The target is the molybdopterin synthase catalytic subunit, with the sequence: MEEREDAPKDFIKLKSEKLSVGEVSELVVSPYCGAVSLFIGTTRNNFEGKKVIHLEYEAYTSMAETEMKKICRDVRQKWPSVKHIAVHHRLGVVPITEASVIIAVSSPHRAESLEAVMYCINTLKASVPIWKKEIYEDEYSWKENKECFWANSEK

The starting design is a minibinder of 93 residues: MSPREQQAARIQAFLDRLQAIPPSELRTDQDQRDYMAAAAFLKYFIRIALEDPPEVRAFSDEFEEVAKSLKHPKIREIMLEAAASIARALAAQ

All structures and outcomes described here are computed predictions, and none has been confirmed by experiment.

The first trial mutates the binder from R to F at position 47 and from F to N at position 59. According to the prediction, the variant binds far worse than the parent, meaning the best design so far. In the parent, R47 forms a salt bridge with target E67 and rests against S127, while F59 covers target S62, M63 and T66. The variant cannot be placed reliably, so the lost charge and the lost ring are both plausible causes.

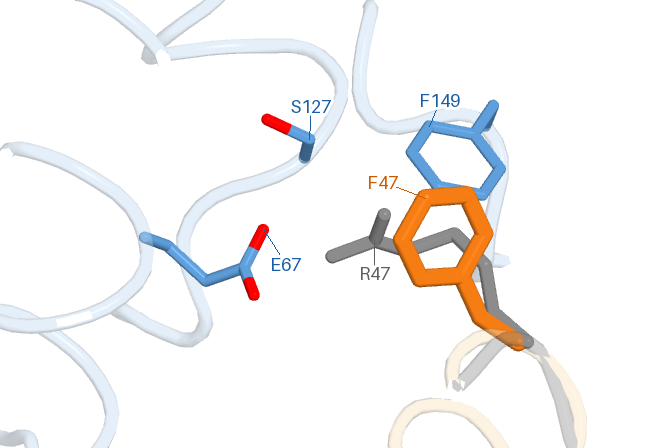
R to F at position 47, overlaid on the parent's pose, with the old side chain gray, the new one orange and target E67, S127 and F149 blue. Dashes in these pictures mark polar contacts in a single prediction; the text counts only contacts that most of the models share.

For D to L at position 29 with K to R at position 43, the predicted outcome is a loss of engagement. The parent's D29 pairs with target K133 and hydrogen bonds to Y140, and its K43 pairs with target E144. No dependable pose emerges. Leucine cannot form a salt bridge whereas arginine can, but either mutation could be responsible.

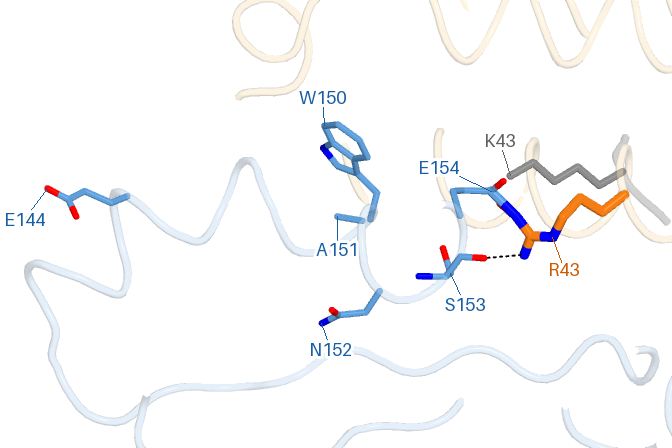
K to R at position 43, with target E144 and W150 to E154.

R to Y at position 47 yields a binder expected to grip the target less firmly than the parent. Its placement is uncertain, but this single mutation shows that the arginine matters in itself, probably because a neutral ring cannot balance the charge of target E67.

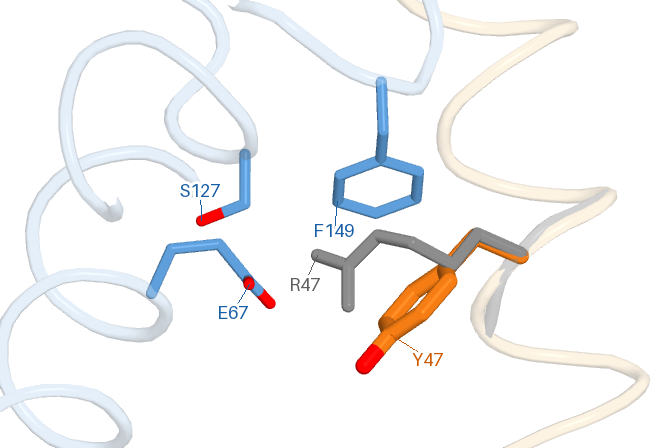
R to Y at position 47, overlaid on the parent's pose, with target E67, S127 and F149.

The variant with R to V at position 33 is predicted to bind worse than the parent. Binder R33 forms salt bridges with target E56 and E58 and lies against W142, despite the like charge of K133 nearby. The new contacts are unresolved, but a short, uncharged valine presumably cannot serve this acidic patch.

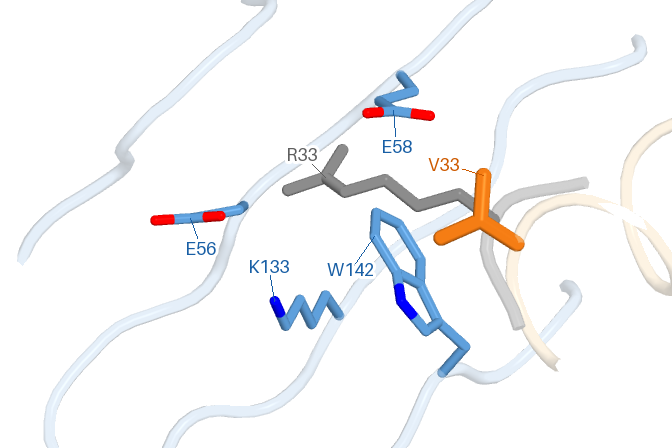
R to V at position 33, with target E56, E58, K133 and W142.

The computed effect of F to Y at position 59 is weaker engagement. Tyrosine adds only a hydroxyl to the ring that meets target S62, M63 and T66. The site may have little tolerance for extra polarity or length, although there is no trustworthy pose to confirm this.

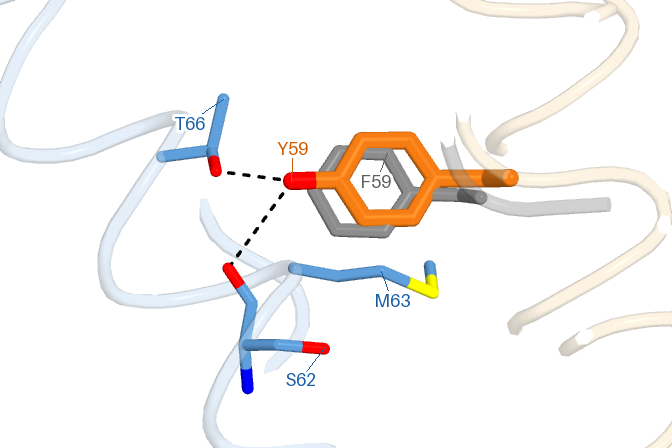
F to Y at position 59, with target S62, M63 and T66.

Combining R to A at position 33 with F to Q at position 59 gives a binder predicted to hold the target far less firmly than the parent. Alanine cannot pair with target E56 or E58, and glutamine offers target M63 a polar amide in place of a ring. The complex is too uncertain to inspect, but the result is consistent with damage at both sites.

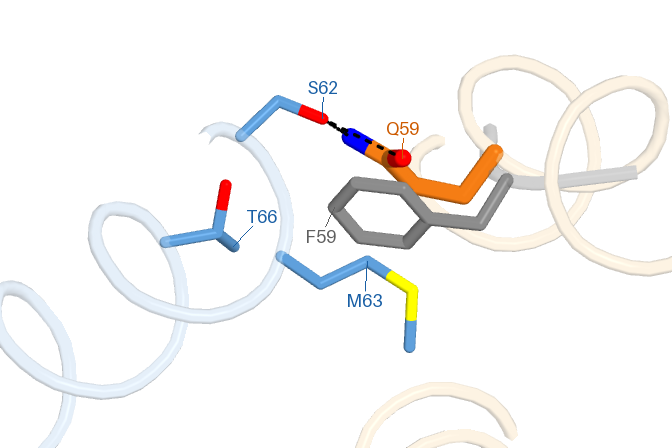
F to Q at position 59, with target S62, M63 and T66.

With A to T at position 40, the variant is predicted to bind better than the parent, and it becomes the new parent. Alanine touches target W131, and threonine keeps that contact while also reaching P129. Its small branched side chain probably fills spare room beside these rings.

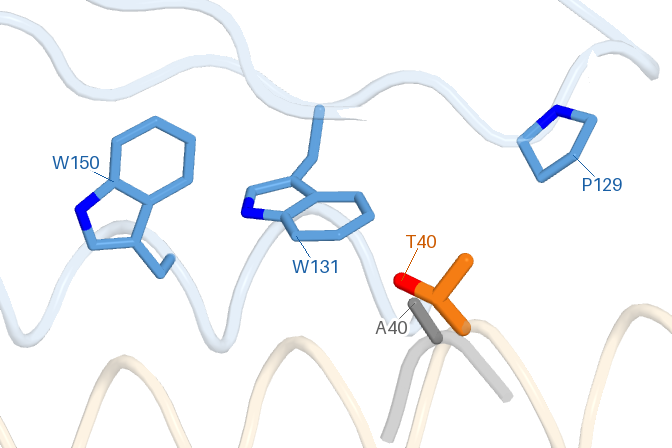
A to T at position 40, with target P129, W131 and W150.

The modelled outcome of E to L at position 55 with A to K at position 58 is improved engagement, and both mutations are carried forward. Binder E55 only grazes target T66 and K70, whereas leucine settles against T66. Position 58 goes from no persistent contact to brushing the same threonine. Nonpolar packing by leucine is a plausible explanation, but the trial does not separate the mutations.

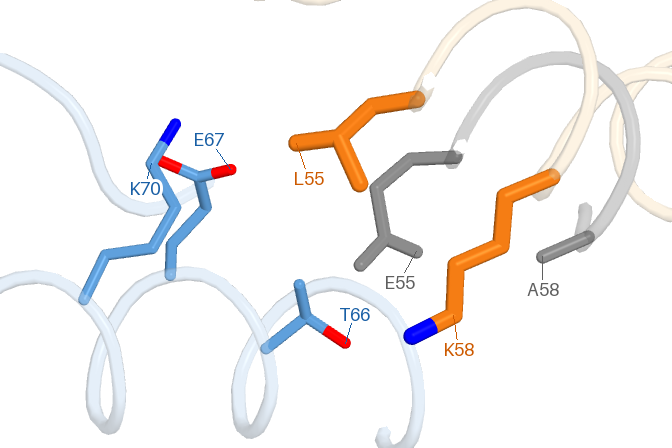
E to L at position 55 and A to K at position 58, with target T66, E67 and K70.

D to E at position 29 with D to A at position 52 yields a binder whose predicted grip is weaker than the parent's. Glutamate preserves the salt bridge to target K133, but alanine gives up the one to target K70. The binder shifts, and its R47 no longer sits near the like charge of K70. That relief apparently fails to offset the missing bridge, the longer acid at position 29, or both.

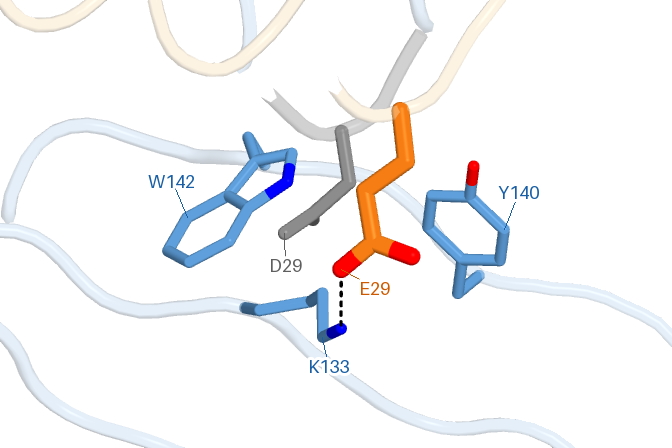
D to E at position 29, with target K133, Y140 and W142.

According to the prediction, the variant with R to S at position 47 and L to Q at position 55 binds worse than the parent. Serine retains neither the arginine's salt bridge to target E67 nor its hydrogen bond to the backbone of target S127. Glutamine merely skims target T66 and K70, where leucine lies against T66. Both charge pairing and packing may contribute to the loss.

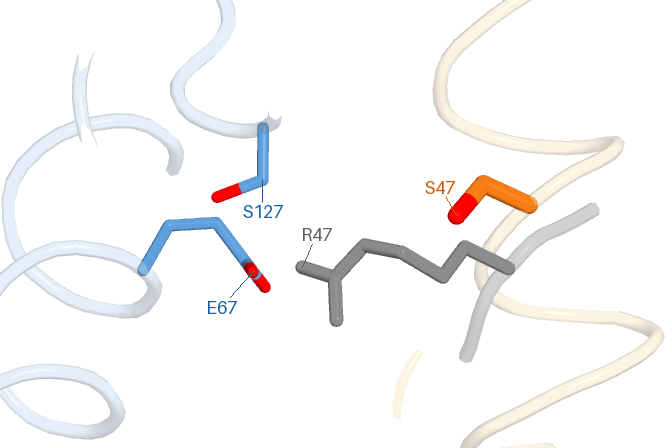
R to S at position 47, with target E67 and S127.

For A to S at position 38, the predicted outcome is better engagement, and the serine is kept. Alanine has no lasting contact here, and serine only brushes target Y60. Nearby, the backbone of binder A37 gains a hydrogen bond to Y60, while binder R33 comes to lie against target E58 and loses its bridge to E56. The serine's own contact explains little, so the benefit may be indirect.

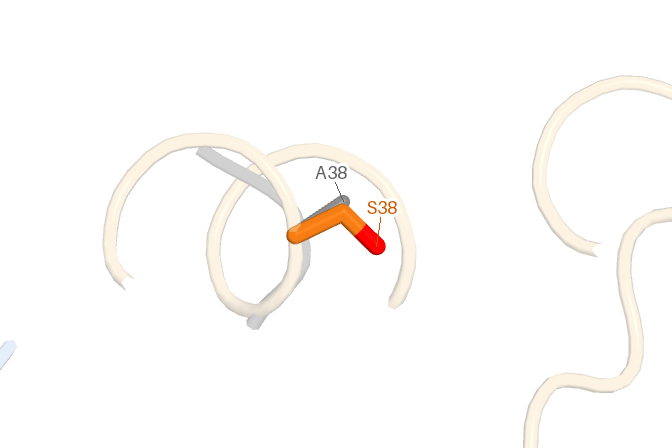
A to S at position 38, with no target residue near enough to be drawn.

A to M at position 37 with D to E at position 52 produces a binder expected to grip less firmly than the parent. Methionine still meets target W131, but the backbone hydrogen bond to target Y60 disappears. The longer acid leans on target K70 and moves its salt bridge from there to R73. Binder M36 gains target F149, while binder E62 loses target S62 and M63. These exchanges seem unfavorable overall, though neither mutation can be singled out.

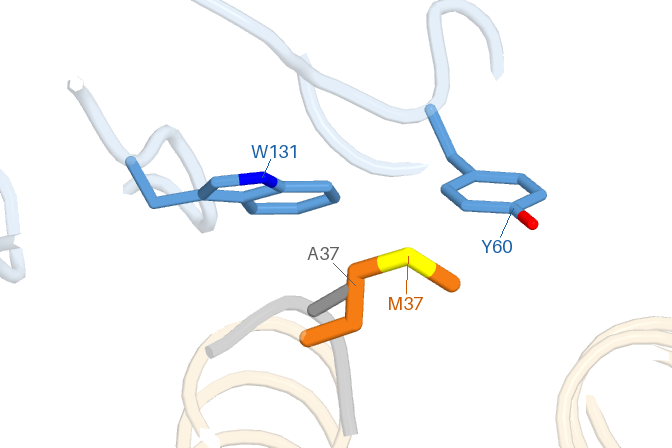
A to M at position 37, with target Y60 and W131.

The variant carrying M to R at position 36 and A to L at position 37 is predicted to bind far worse than the parent. Arginine abandons the methionine's contact with target W131, and leucine touches W131 but lacks the backbone hydrogen bond to target Y60. The binder moves, separating its D29 from target K133 and its T40 from target P129, and loosening its R33 from target E58. Added charge and bulk beside the tryptophan probably keep the helix from seating closely.

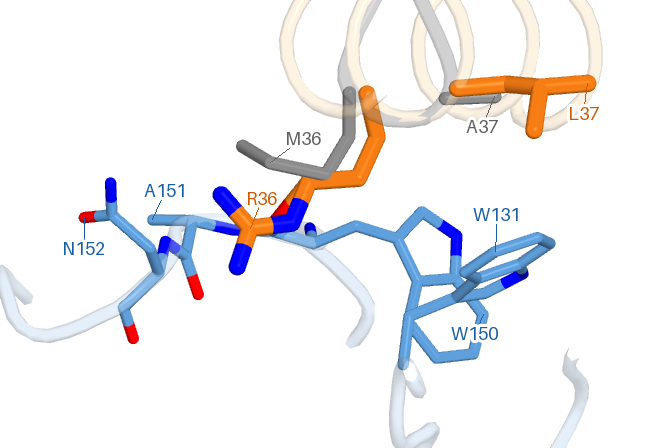
M to R at position 36 and A to L at position 37, with the parent overlaid on the new pose beside target W131 and W150 to N152.

The computed result of R to Y at position 33 is a loss of engagement. Tyrosine lies against target E58 and W131 in a shifted pose, without the arginine's salt bridge to E58. Taken with the valine variant, this suggests that the position needs positive charge as well as reach.

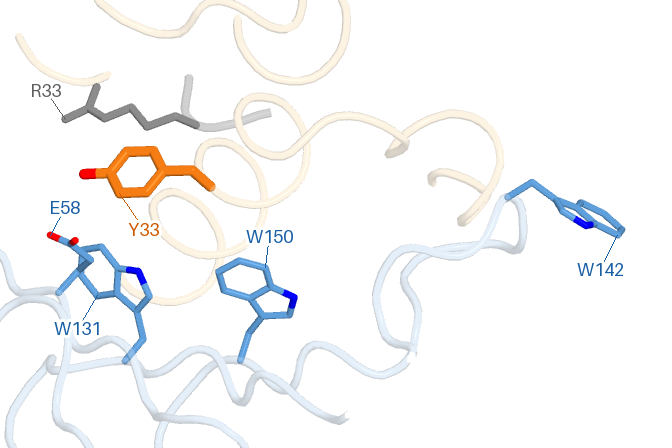
R to Y at position 33, with target E58, W131, W142 and W150.

Pairing R to Y at position 33 with A to F at position 37 yields a binder predicted to grip far less firmly than the parent. Tyrosine replaces the salt bridge to target E58 with a hydrogen bond and touches W142. Phenylalanine contacts target W131 but forfeits the backbone hydrogen bond to Y60. In the altered pose, binder E62 moves from target M63 to Y60, which also hydrogen bonds to binder E65. The loss exceeds that for tyrosine alone, suggesting that a large ring fits poorly at position 37.

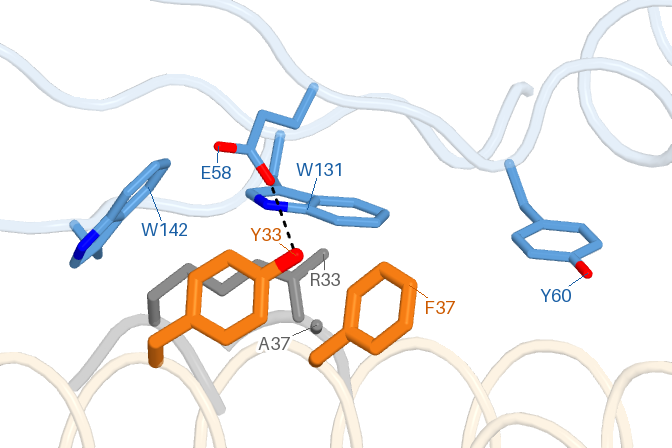
R to Y at position 33 and A to F at position 37, with target E58, Y60, W131 and W142.

With R to H at position 47 and E to N at position 62, predicted binding is far worse than the parent's. Histidine stays against target S127 but loses the hydrogen bond to its backbone, and offers target E67 a hydrogen bond in place of a salt bridge. Asparagine scarcely reaches target S62 and M63, where glutamate makes a hydrogen bond and packs, respectively. Shorter, largely neutral side chains may weaken both sites.

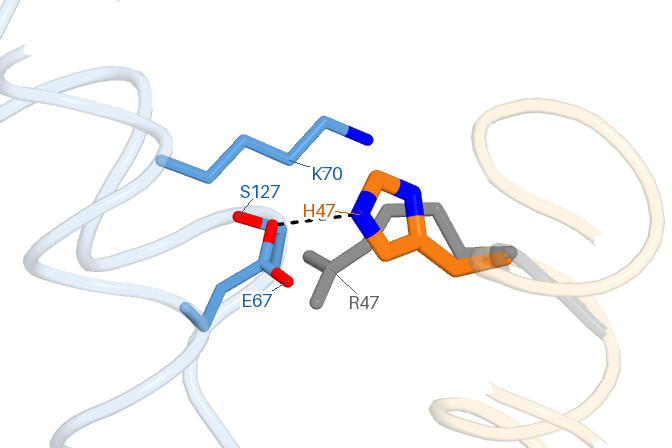
R to H at position 47, with the parent overlaid on the new pose beside target E67, K70 and S127.

The predicted outcome of D to V at position 29 with M to F at position 36 is a large loss of engagement. Valine drops the salt bridge to target K133 and makes only glancing contacts. Phenylalanine rests on target W150 instead of W131, and binder R33 also meets W150 as the pose changes. The new packing appears to be a poor substitute for the original interactions.

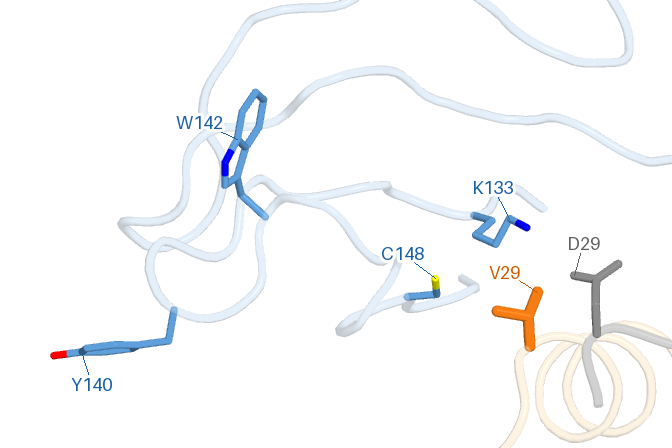
D to V at position 29, with target K133, Y140, W142 and C148.

F to A at position 41 with Y to W at position 44 yields a binder expected to grip more firmly than the parent, and both mutations are kept. Alanine retains contact with target Y60 but releases M63. Tryptophan, like tyrosine, lies against target M63, E67 and P129 and hydrogen bonds to E67. Binder T40 now reaches Y60, binder F45 reaches M63, and binder E51 takes over from D52 in pairing with target K70. Hydrogen bonds from binder R47 to target S127 and from binder E62 to target S62 are lost. Removing one ring while enlarging its neighbor may let the helix repack, but neither mutation is tested alone.

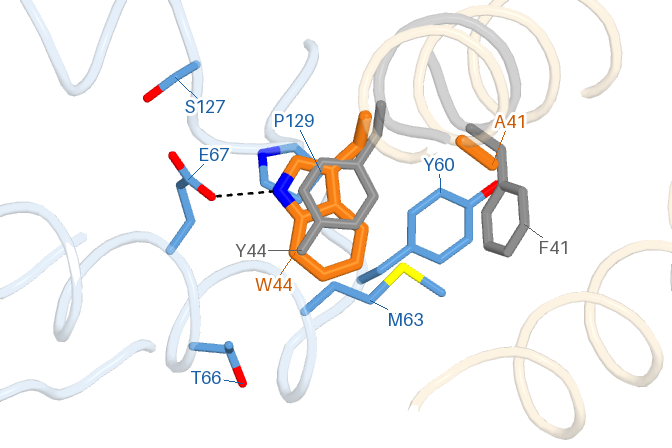
F to A at position 41 and Y to W at position 44, with target Y60, M63, E67 and P129 among the residues drawn.

This variant is the best overall, with a confidently modelled interface and far better predicted binding than the starting design. It carries T40, L55, K58, S38, A41 and W44, giving the sequence: MSPREQQAARIQAFLDRLQAIPPSELRTDQDQRDYMASATALKWFIRIALEDPPLVRKFSDEFEEVAKSLKHPKIREIMLEAAASIARALAAQ

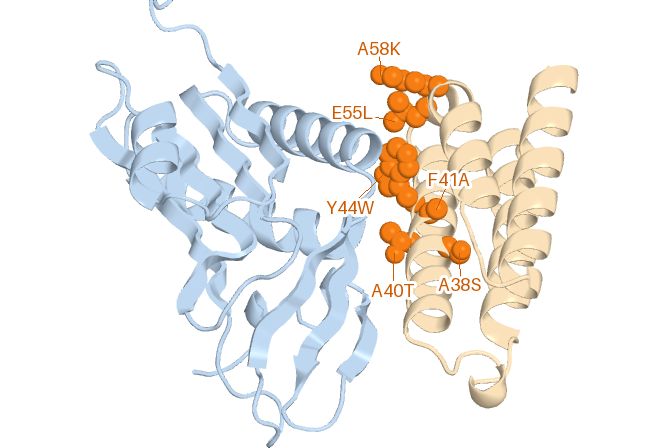
The whole final complex, with the target pale blue, the binder pale orange and the side chains that differ from the start as orange spheres.

The predictions favor a binder whose second helix lays a closely fitted, mostly nonpolar face across target Y60, M63, P129 and W131. That face uses methionine at position 36, a small alanine at 37 and threonine at 40, with serine at 38 on its edge. Alanine at 41 and tryptophan at 44 are supported as a pair. On the third helix, phenylalanine at 59 is preferred even to tyrosine against target S62, M63 and T66, and leucine at 55 with lysine at 58 is favored beside T66.

Around this core, the predictions favor complementary charges. The clearest cases are arginine at binder position 33 for target E58 and arginine at 47 for target E67. Paired mutations give less direct support for keeping binder D29 opposite target K133, binder K43 opposite target E144, binder E62 beside target M63, and an acid within reach of target K70. The changes to avoid are neutral replacements for either arginine and added polarity at position 59, and probably also bulky residues at 37 and charged or aromatic replacements at 36.